# Refining a minibinder against a Pseudomonas DUF4304 protein

The target is a DUF4304 domain-containing protein from Pseudomonas, or possibly one domain of it. Its site spans strands and loops, mixing charged, polar and hydrophobic side chains.

Target sequence: MNKESPKKIFQRTATNLGFIGRDTTFFMKCGDNYLICNLQKASGSRSFYINGGISYIGLLSHEDLEQSPVSAYGNQTTRFPIHVDFRAENIPNTPINQAKIDEATSNQDTSAIEKIISIALESMINFTCNHGSREEIRRLKQAKIFPAIINRQV

Starting 65-residue binder: SREERRERIVAHVREALGDEYEVDDDIVSQASLVSFAARFFPPPLFPFDVSVLGPEVPDPRDDDR

A model of the two together, with the target as the first chain:
């Protein structure tokens, strides 16, 4: 029986959770913010990373808004800005880590991969929609509990 | 050495990030930092062989699969 790839699991899970997108990059709005999620294949392996991005509409120019958020993780010269870039495993109190992803993919354990992707995307939605304000992100940065790359305008 | 190459890659990434982004070295791993740069600074801006950093760092020439 052929196993569904992590990419297809990601696309289906993101769509079922209300994300809009294509290929490996999807987005949704959480209030005045975009949540952007991305599945990134690890080079030379079956493993992957789950990336998250928060973009604040108040920090986006008119030109930025002409772009689709799906361009945030593309290889184009013009891309949708991300103000907070993080991995899903770095969301405070998340049960996900890269070791679990690597183990599931090494074993080709489709059920485990699907569960991990579901938890990751649900955690990203909850985190961004409930704790993704600029003020809260600054607080988490100061507390040193949220590994992320943060635009200085935040 | 491998460590020296790694340090040069990380230094280049920090320079490319400039004053636009904040990176807290206490909690952001080198792998995460390079992965960010590879997504936002495609070749030729990021010409390094990232294999010296380990398998968890994506190769920008191989992403979007």
């Amino acid at each position: 029986m052929n196993k569904e790839s992590p990419k297809k699991i990601f696309q289906r899970t993101a769509t079922n959770l209300g994300f809009i997108g294509r290929d490996t990059t999807f987005f949704m709005k959480c209030g005045d913010n975009y949540l952007i999620c991305n599945l990134q294949k690890a080079s030379g392996s079956r493993s992957f990373y789950i990336n998250g991005g928060i973009s604040y509409i108040g920090l986006l120019s008119h030109e930025d808004l002409e772009q689709s958020p799906v361009s945030a993780y593309g290889n184009q010269t013009t891309r949708f800005p991300i103000h907070v870039d993080f991995r899903a495993e770095n969301i405070p109190n998340t049960p996900i880590n890269q070791a679990k992803i690597d183990e599931a993919t090494s074993n080709q354990d489709t059920s485990a991969i699907e569960k991990i992707i579901s938890i990751a995307l649900e955690s990203m939605i909850n985190f961004t929609c409930n704790h993704g304000s600029r003020e809260e992100i600054r607080r988490l940065k100061q507390a040193k509990i949220f590994p992320a790359i943060i635009n200085r305008q935040v | 050495s491998r460590e020296e190459r790694r340090e040069r890659i990380v230094a280049h990434v920090r320079e490319a990030l400039g004053d636009e982004y904040e990176v807290d070295d206490d909690i952001v791993s080198q792998a995460s930092l390079v992965s960010f740069a590879a997504r936002f600074f495609p070749p030729p801006l990021f010409p390094f062989d990232v294999s010296v950093l380990g398998p968890e760092v994506p190769d920008p020439r191989d992403d979007d699969r």

All structures and binding effects here come from computation rather than measurement. Residues belong to the binder unless marked as the target's. Each step modifies the best design so far and is compared with it; only improvements carry forward.

## Step 1: p.Ile27Thr

Problem: Is the p.Ile27Thr variant predicted to bind more strongly?

Solution: No, it is predicted to bind more weakly. Loop residue Ile27 rests against target Lys144 and Pro147. Smaller, polar threonine cannot be assessed there because the variant has no reliable placement, leaving the cause uncertain.

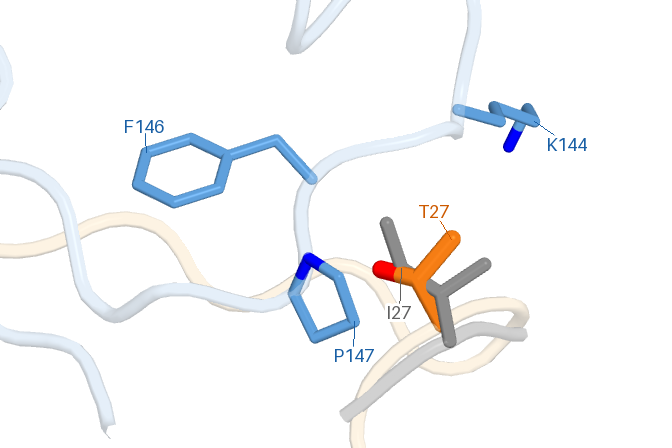
Binder p.Ile27Thr, old side chain gray and new orange, with target Lys144, Phe146 and Pro147 in blue. Here and below, any dashes link polar atoms that lie close in one sampled model; only those that persist from model to model count as bonds in the text.

## Step 2: p.Glu22Asp

Problem: Only variants that improve predicted binding are kept. Does p.Glu22Asp qualify?

Solution: It doesn't; predicted binding is flat. The shorter loop residue keeps its salt bridge to target Lys141 and backbone bond to target Ile150. It loses the salt bridge to target Arg152, which therefore seems dispensable.

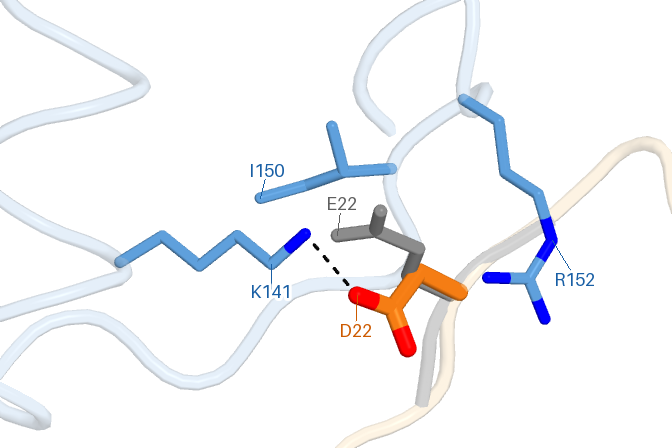
Binder p.Glu22Asp beside target Lys141, Ile150 and Arg152.

## Step 3: p.Phe40Met

Problem: Is modelled binding impaired by p.Phe40Met?

Solution: No, it is predicted to be preserved. This helix 2 position hydrogen-bonds to target Arg79 through its backbone, which methionine also does.

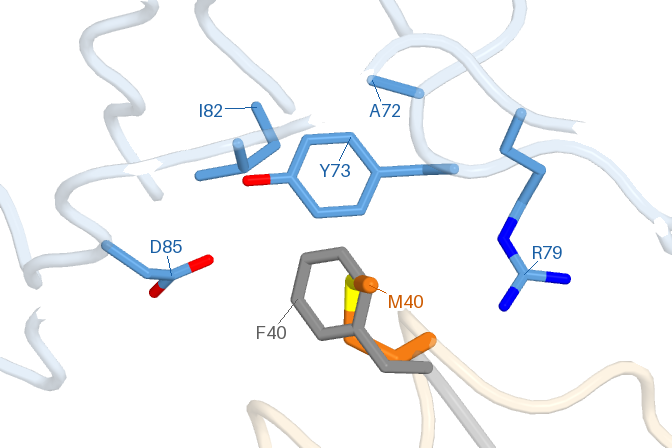
Binder p.Phe40Met near target Arg79, Ile82 and Asp85.

## Step 4: p.Asp64Lys

Problem: Does p.Asp64Lys favor or disfavor predicted binding?

Solution: It does neither in the model. Neither residue makes lasting target contact from this tail position, probably explaining why charge reversal matters little.

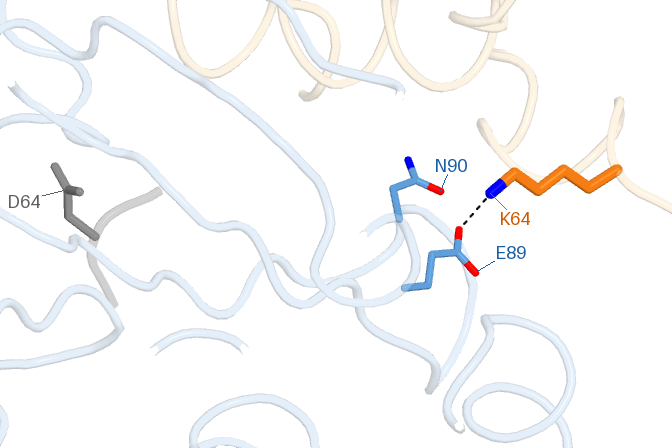
Binder p.Asp64Lys with target Glu89 and Asn90, the old binder overlaid on the new pose.

## Step 5: p.Arg65Tyr

Problem: Would p.Arg65Tyr tighten or loosen the modelled grip?

Solution: Likely neither. Terminal Arg65 only grazes target Thr24. Tyrosine lies against target Pro6 and Lys41, and binder Asp62 gains a salt bridge to that lysine, yet these new contacts bring no predicted advantage.

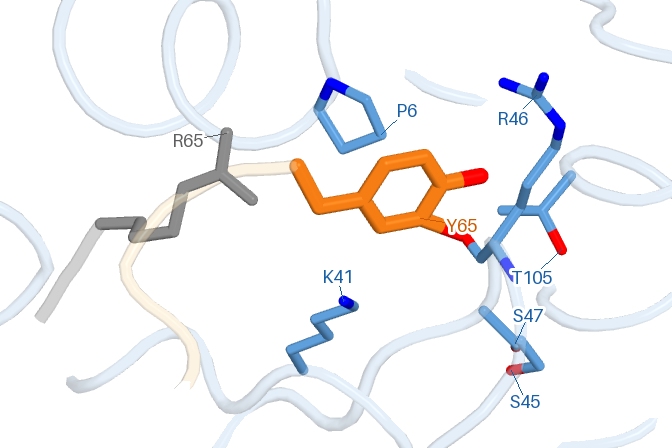
Binder p.Arg65Tyr with target Pro6 and Lys41, the old binder overlaid on the new pose.

## Step 6: p.Phe40Asn/p.Pro44Leu

Problem: Does p.Phe40Asn/p.Pro44Leu reduce predicted affinity?

Solution: No, predicted affinity increases, and both substitutions carry forward. Asn40 keeps the backbone bond to target Arg79 and adds a hydrogen bond to target Asp85, which neither phenylalanine's nor methionine's side chain can donate. Position 44, in helix 3, has no lasting contact before or after.

Elsewhere, Gly18, Val28 and Arg39 gain contacts with target Arg152, Ile149 and Asn51, respectively, while Tyr21 loses its bond to target Ile82. The new amide plausibly helps, but neither substitution is tested alone.

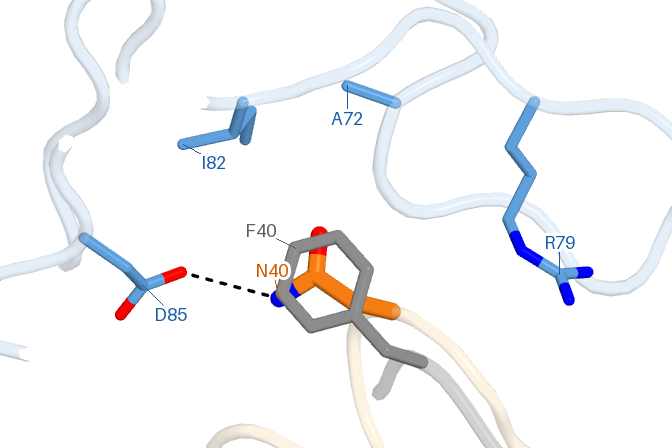
Binder p.Phe40Asn near target Arg79, Ile82 and Asp85.

## Step 7: p.Ile27Thr

Problem: With Asn40 and Leu44 present, is p.Ile27Thr predicted to strengthen binding?

Solution: Yes, computed binding is stronger, and Thr27 is kept. Like isoleucine, it sits against target Lys144 and Pro147, while distant Arg65 gains a hydrogen bond to the backbone of target Gly74. The local contacts don't explain the reversal from step 1, but a substitution's effect evidently can depend on its background.

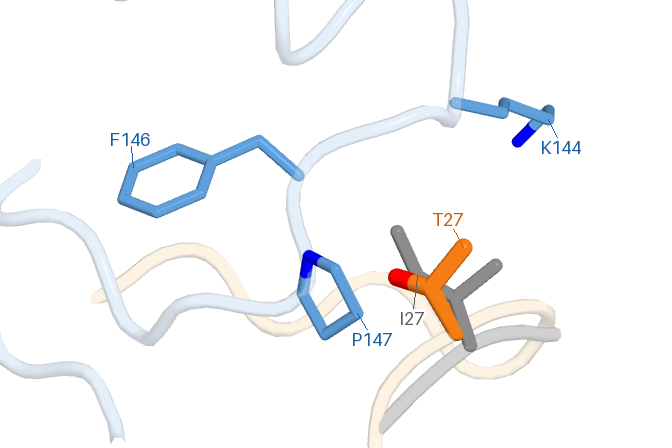
Binder p.Ile27Thr beside target Lys144, Phe146 and Pro147.

## Step 8: p.Pro55Asp/p.Asp62Arg

Problem: Does p.Pro55Asp/p.Asp62Arg qualify as an improvement?

Solution: It doesn't; predicted binding goes down. In the terminal loop, Asp55 keeps proline's backbone pairing with target Ser43 and adds a hydrogen bond to target Tyr49. Arg62's backbone bonds to target Asn75, which Asp62 only brushed. However, Glu56 switches a backbone bond from target Tyr49 to target Arg87, and Val57 loses its bond to target Ser43. Removing rigid proline may unsettle the loop, though either substitution could be responsible.

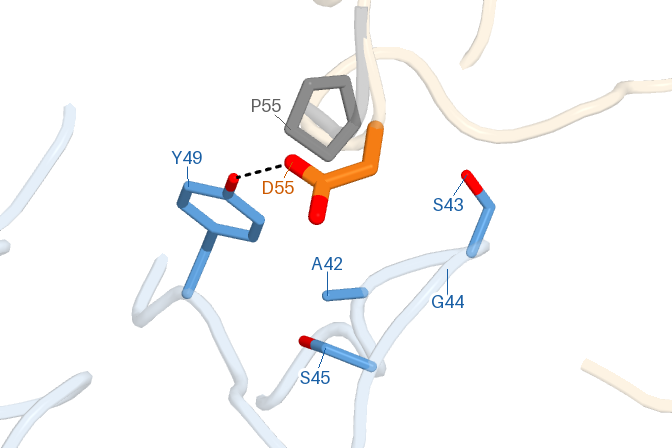
Binder p.Pro55Asp near target Ser43 and Tyr49.

## Step 9: p.Phe36Gln

Problem: Is modelled binding impaired by p.Phe36Gln?

Solution: Yes, it is predicted to be severely impaired. Phe36, in helix 2, presses against target Asp85 and Ile149. The variant cannot be placed confidently; flexible, polar glutamine presumably cannot replace the ring's broad surface.

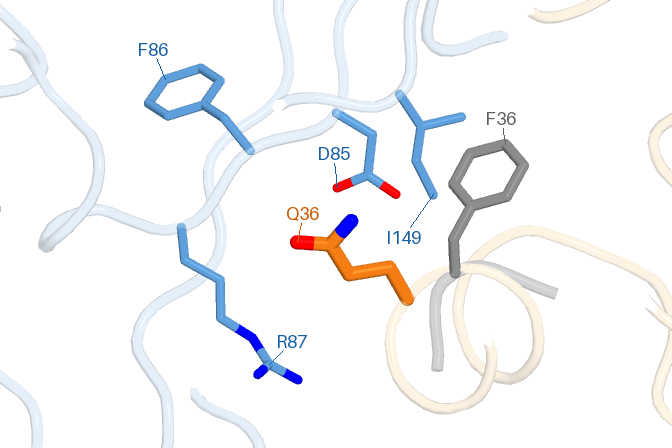
Binder p.Phe36Gln with target Asp85, Phe86, Arg87 and Ile149.

## Step 10: p.Glu20Asp

Problem: Does p.Glu20Asp favor or disfavor predicted binding?

Solution: It disfavors predicted binding. At the end of helix 1, both residues pair backbones with target Arg152, but aspartate loses the hydrogen bond to target Asn151. With charge unchanged, shorter reach is a plausible cause.

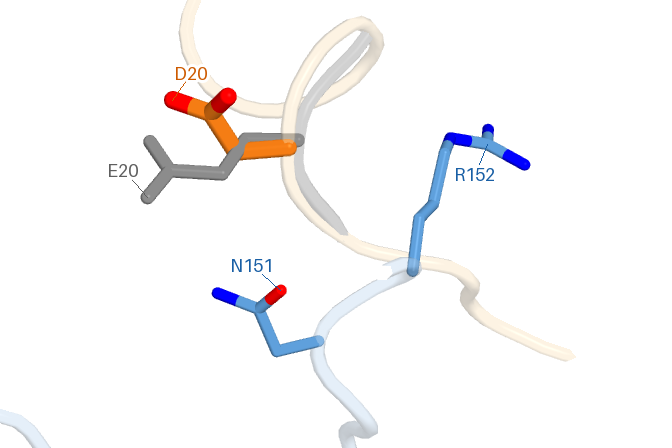
Binder p.Glu20Asp beside target Asn151 and Arg152.

## Step 11: p.Phe36Ile/p.Asp63Asn

Problem: Would p.Phe36Ile/p.Asp63Asn tighten or loosen the modelled grip?

Solution: It is predicted to loosen it greatly. Beforehand, Phe36 contacts target Asp85 and Ile149, and tail residue Asp63 hydrogen-bonds to target Asn75; afterwards, no trustworthy arrangement emerges. Alongside step 9, this suggests position 36 needs the ring's shape as well as hydrophobicity, although Asn63 may contribute.

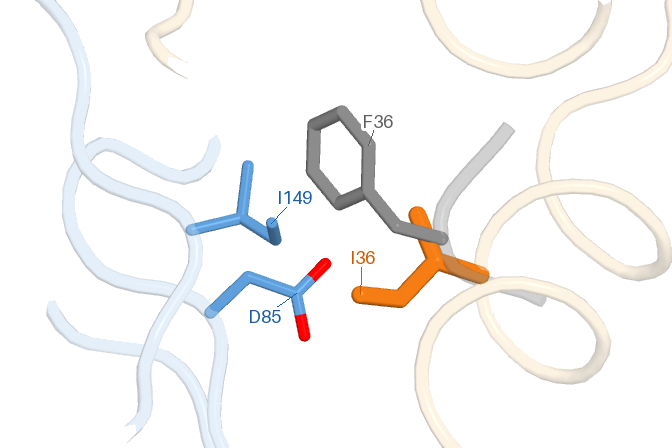
Binder p.Phe36Ile near target Asp85 and Ile149.

## Step 12: p.Tyr21Arg/p.Asp59Gly

Problem: Does p.Tyr21Arg/p.Asp59Gly reduce predicted affinity?

Solution: Yes, predicted affinity decreases sharply. Loop residue Tyr21 lies against target Ile149 and Asn151, whereas Asp59 only skims target Ser43. The variant's placement is uncertain. Lost aromatic packing seems the likelier cause, but glycine could also slacken the terminal loop.

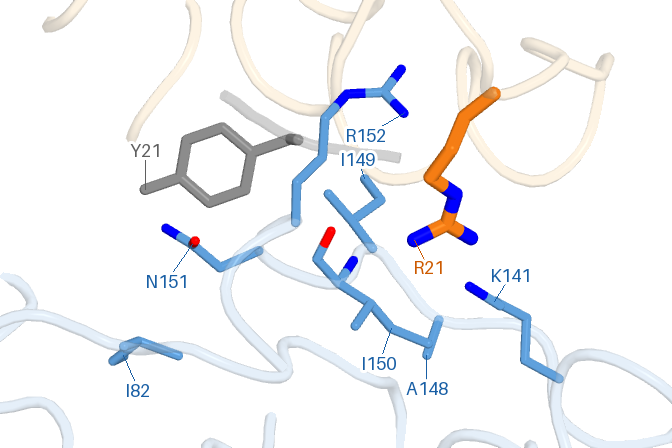
Binder p.Tyr21Arg overlaid on the earlier pose, with target Ile82, Ile149 and Asn151.

## Step 13: p.Arg8Glu

Problem: Is the p.Arg8Glu variant predicted to bind more strongly?

Solution: No, it appears comparable in the model. Neither side chain steadily engages the target from this helix 1 position, so its charge probably matters little.

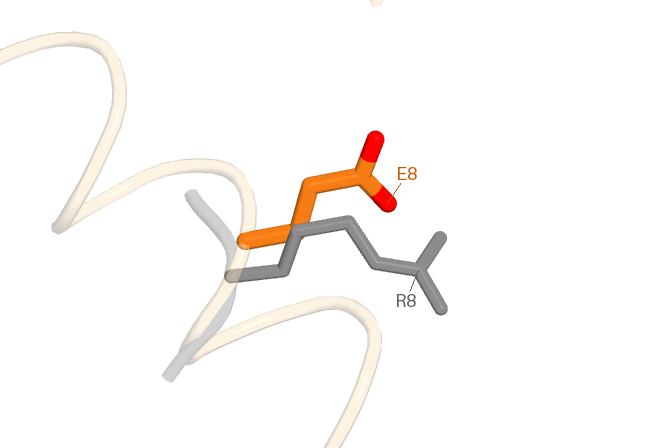
Binder p.Arg8Glu, with no target residue close enough to draw.

## Step 14: p.Tyr21Asp

Problem: Does p.Tyr21Asp qualify as an improvement?

Solution: It doesn't; predicted binding falls steeply, leaving no dependable pose. Short, charged aspartate probably cannot cover target Ile149 and Asn151 as the ring does. Unlike step 12, this isolates position 21.

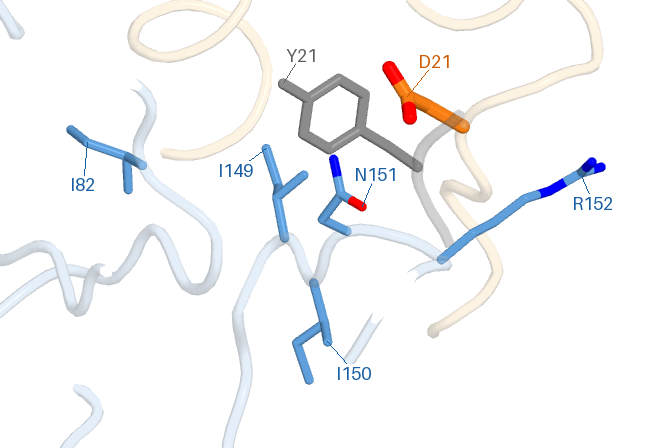
Binder p.Tyr21Asp with target Ile82, Ile149 and Asn151.

## Step 15: p.Thr27Pro/p.Glu56Asp

Problem: Is modelled binding impaired by p.Thr27Pro/p.Glu56Asp?

Solution: Yes, the predicted loss is large. Pro27 gives up the packing against target Lys144 and Pro147, and nearby Glu22 and Asp24 lose salt bridges. Asp56 still touches target Gln40 and Tyr49, but loses its backbone bond to the latter and its salt bridge to target Arg87. Proline may distort its loop and aspartate may fall short; their effects cannot be separated.

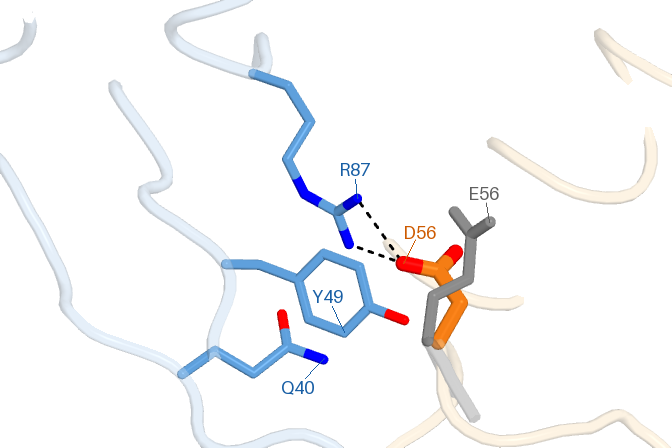
Binder p.Glu56Asp near target Gln40, Tyr49 and Arg87.

## Step 16: p.Glu22His

Problem: Does p.Glu22His favor or disfavor predicted binding?

Solution: It favors predicted binding, and His22 joins the best design so far. Histidine loses the salt bridge to target Lys141 but keeps the other contacts, adding packing against target Ile150 and a hydrogen bond to target Arg152. Tyr21 regains its bond to target Ile82, while Val23 and Asp24 lose contacts. A polar ring seems to suit this spot better than either acid.

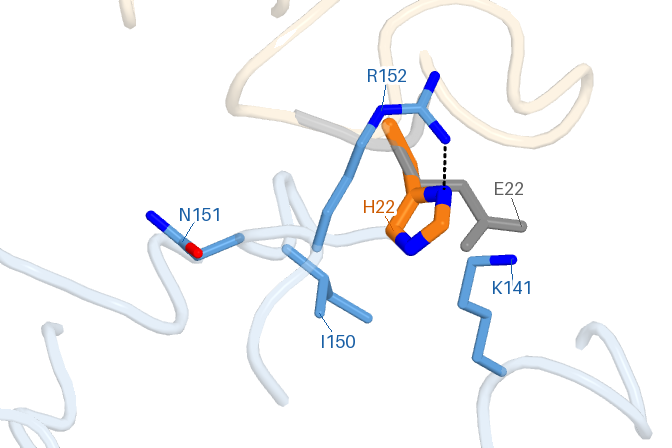
Binder p.Glu22His beside target Lys141, Ile150 and Arg152.

## Step 17: p.Gly18Asp

Problem: Would p.Gly18Asp tighten or loosen the modelled grip?

Solution: It is predicted to loosen it. Late in helix 1, Asp18 keeps glycine's backbone bond to target Arg152 and adds a salt bridge there, but Arg65 loses its bond to target Gly74. Local contacts don't explain the decline; perhaps the backbone needs glycine's freedom.

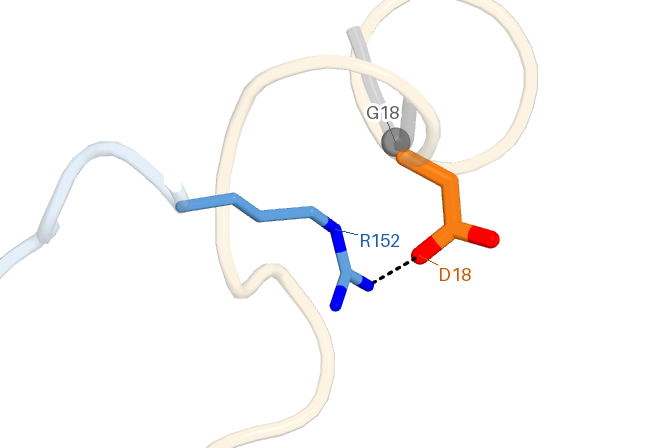
Binder p.Gly18Asp beside target Arg152.

## Step 18: p.Pro43Ala/p.Pro58Phe

Problem: Does p.Pro43Ala/p.Pro58Phe reduce predicted affinity?

Solution: Yes, predicted affinity decreases greatly. Position 43, in helix 3, has no lasting contact either way. Pro58 rests on target Gln40, whereas Phe58 disengages, and bonds from Val57 and Arg65 to target Ser43 and Gly74 vanish. Pro58 may hold the loop in shape, though Ala43 could share the blame.

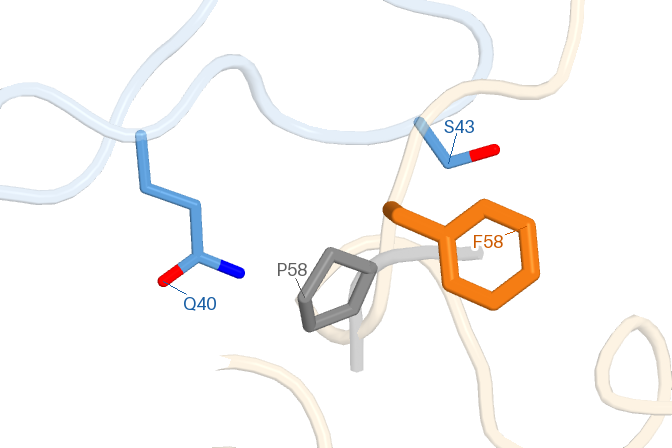
Binder p.Pro58Phe near target Gln40 and Ser43.

## Step 19: p.Tyr21Thr

Problem: Is the p.Tyr21Thr variant predicted to bind more strongly?

Solution: No, it is predicted to bind far more weakly, with no reliable placement. Tyr21 covers target Ile149 and Asn151 and hydrogen-bonds to the backbone of target Ile82. Threonine has a hydroxyl but, like arginine and aspartate, lacks the ring that seems necessary.

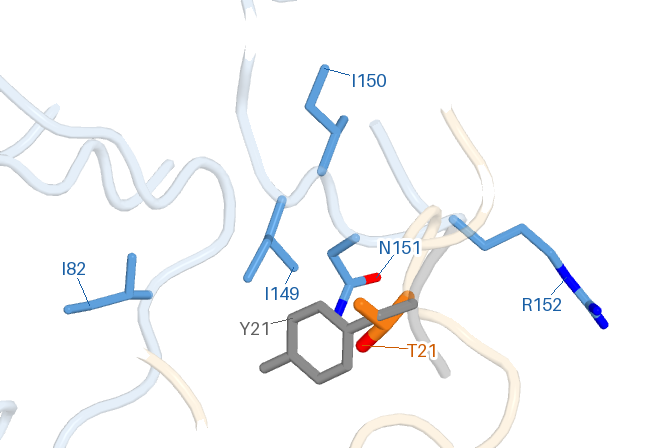
Binder p.Tyr21Thr with target Ile82, Ile149 and Asn151.

## What this target wants

The overall best design, from step 16, carries p.Glu22His/p.Thr27 in place of Glu22 and Ile27, together with p.Phe40Asn/p.Pro44Leu. It is predicted to bind far better than the start, with a confidently modelled interface.

Final sequence: SREERRERIVAHVREALGDEYHVDDDTVSQASLVSFAARNFPPLLFPFDVSVLGPEVPDPRDDDR

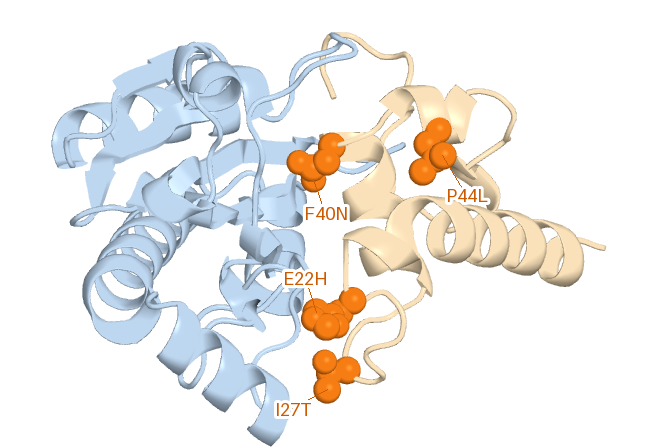
The final complex, target pale blue and binder pale orange, with side chains changed from the start as orange spheres.

The predictions favor aromatic Tyr21 and Phe36 against target Ile149, a polar ring at position 22 beside target Ile150 and Arg152, and glutamate over aspartate at 20. They favor Asn40, tested only with Leu44, offering a hydrogen bond to target Asp85, and Thr27 once that pair is present. Arg39 and Glu56 supply complementary charges to target Asp85 and Arg87, while compact Pro58 meets target Gln40.

The predictions argue against removing either aromatic anchor, putting aspartate at 18 and, less certainly because the substitutions were paired, introducing proline at 27 or replacing it at 55 or 58. Charge reversals at 8 and 64 change little, and an added salt bridge alone is no assurance of better predicted binding.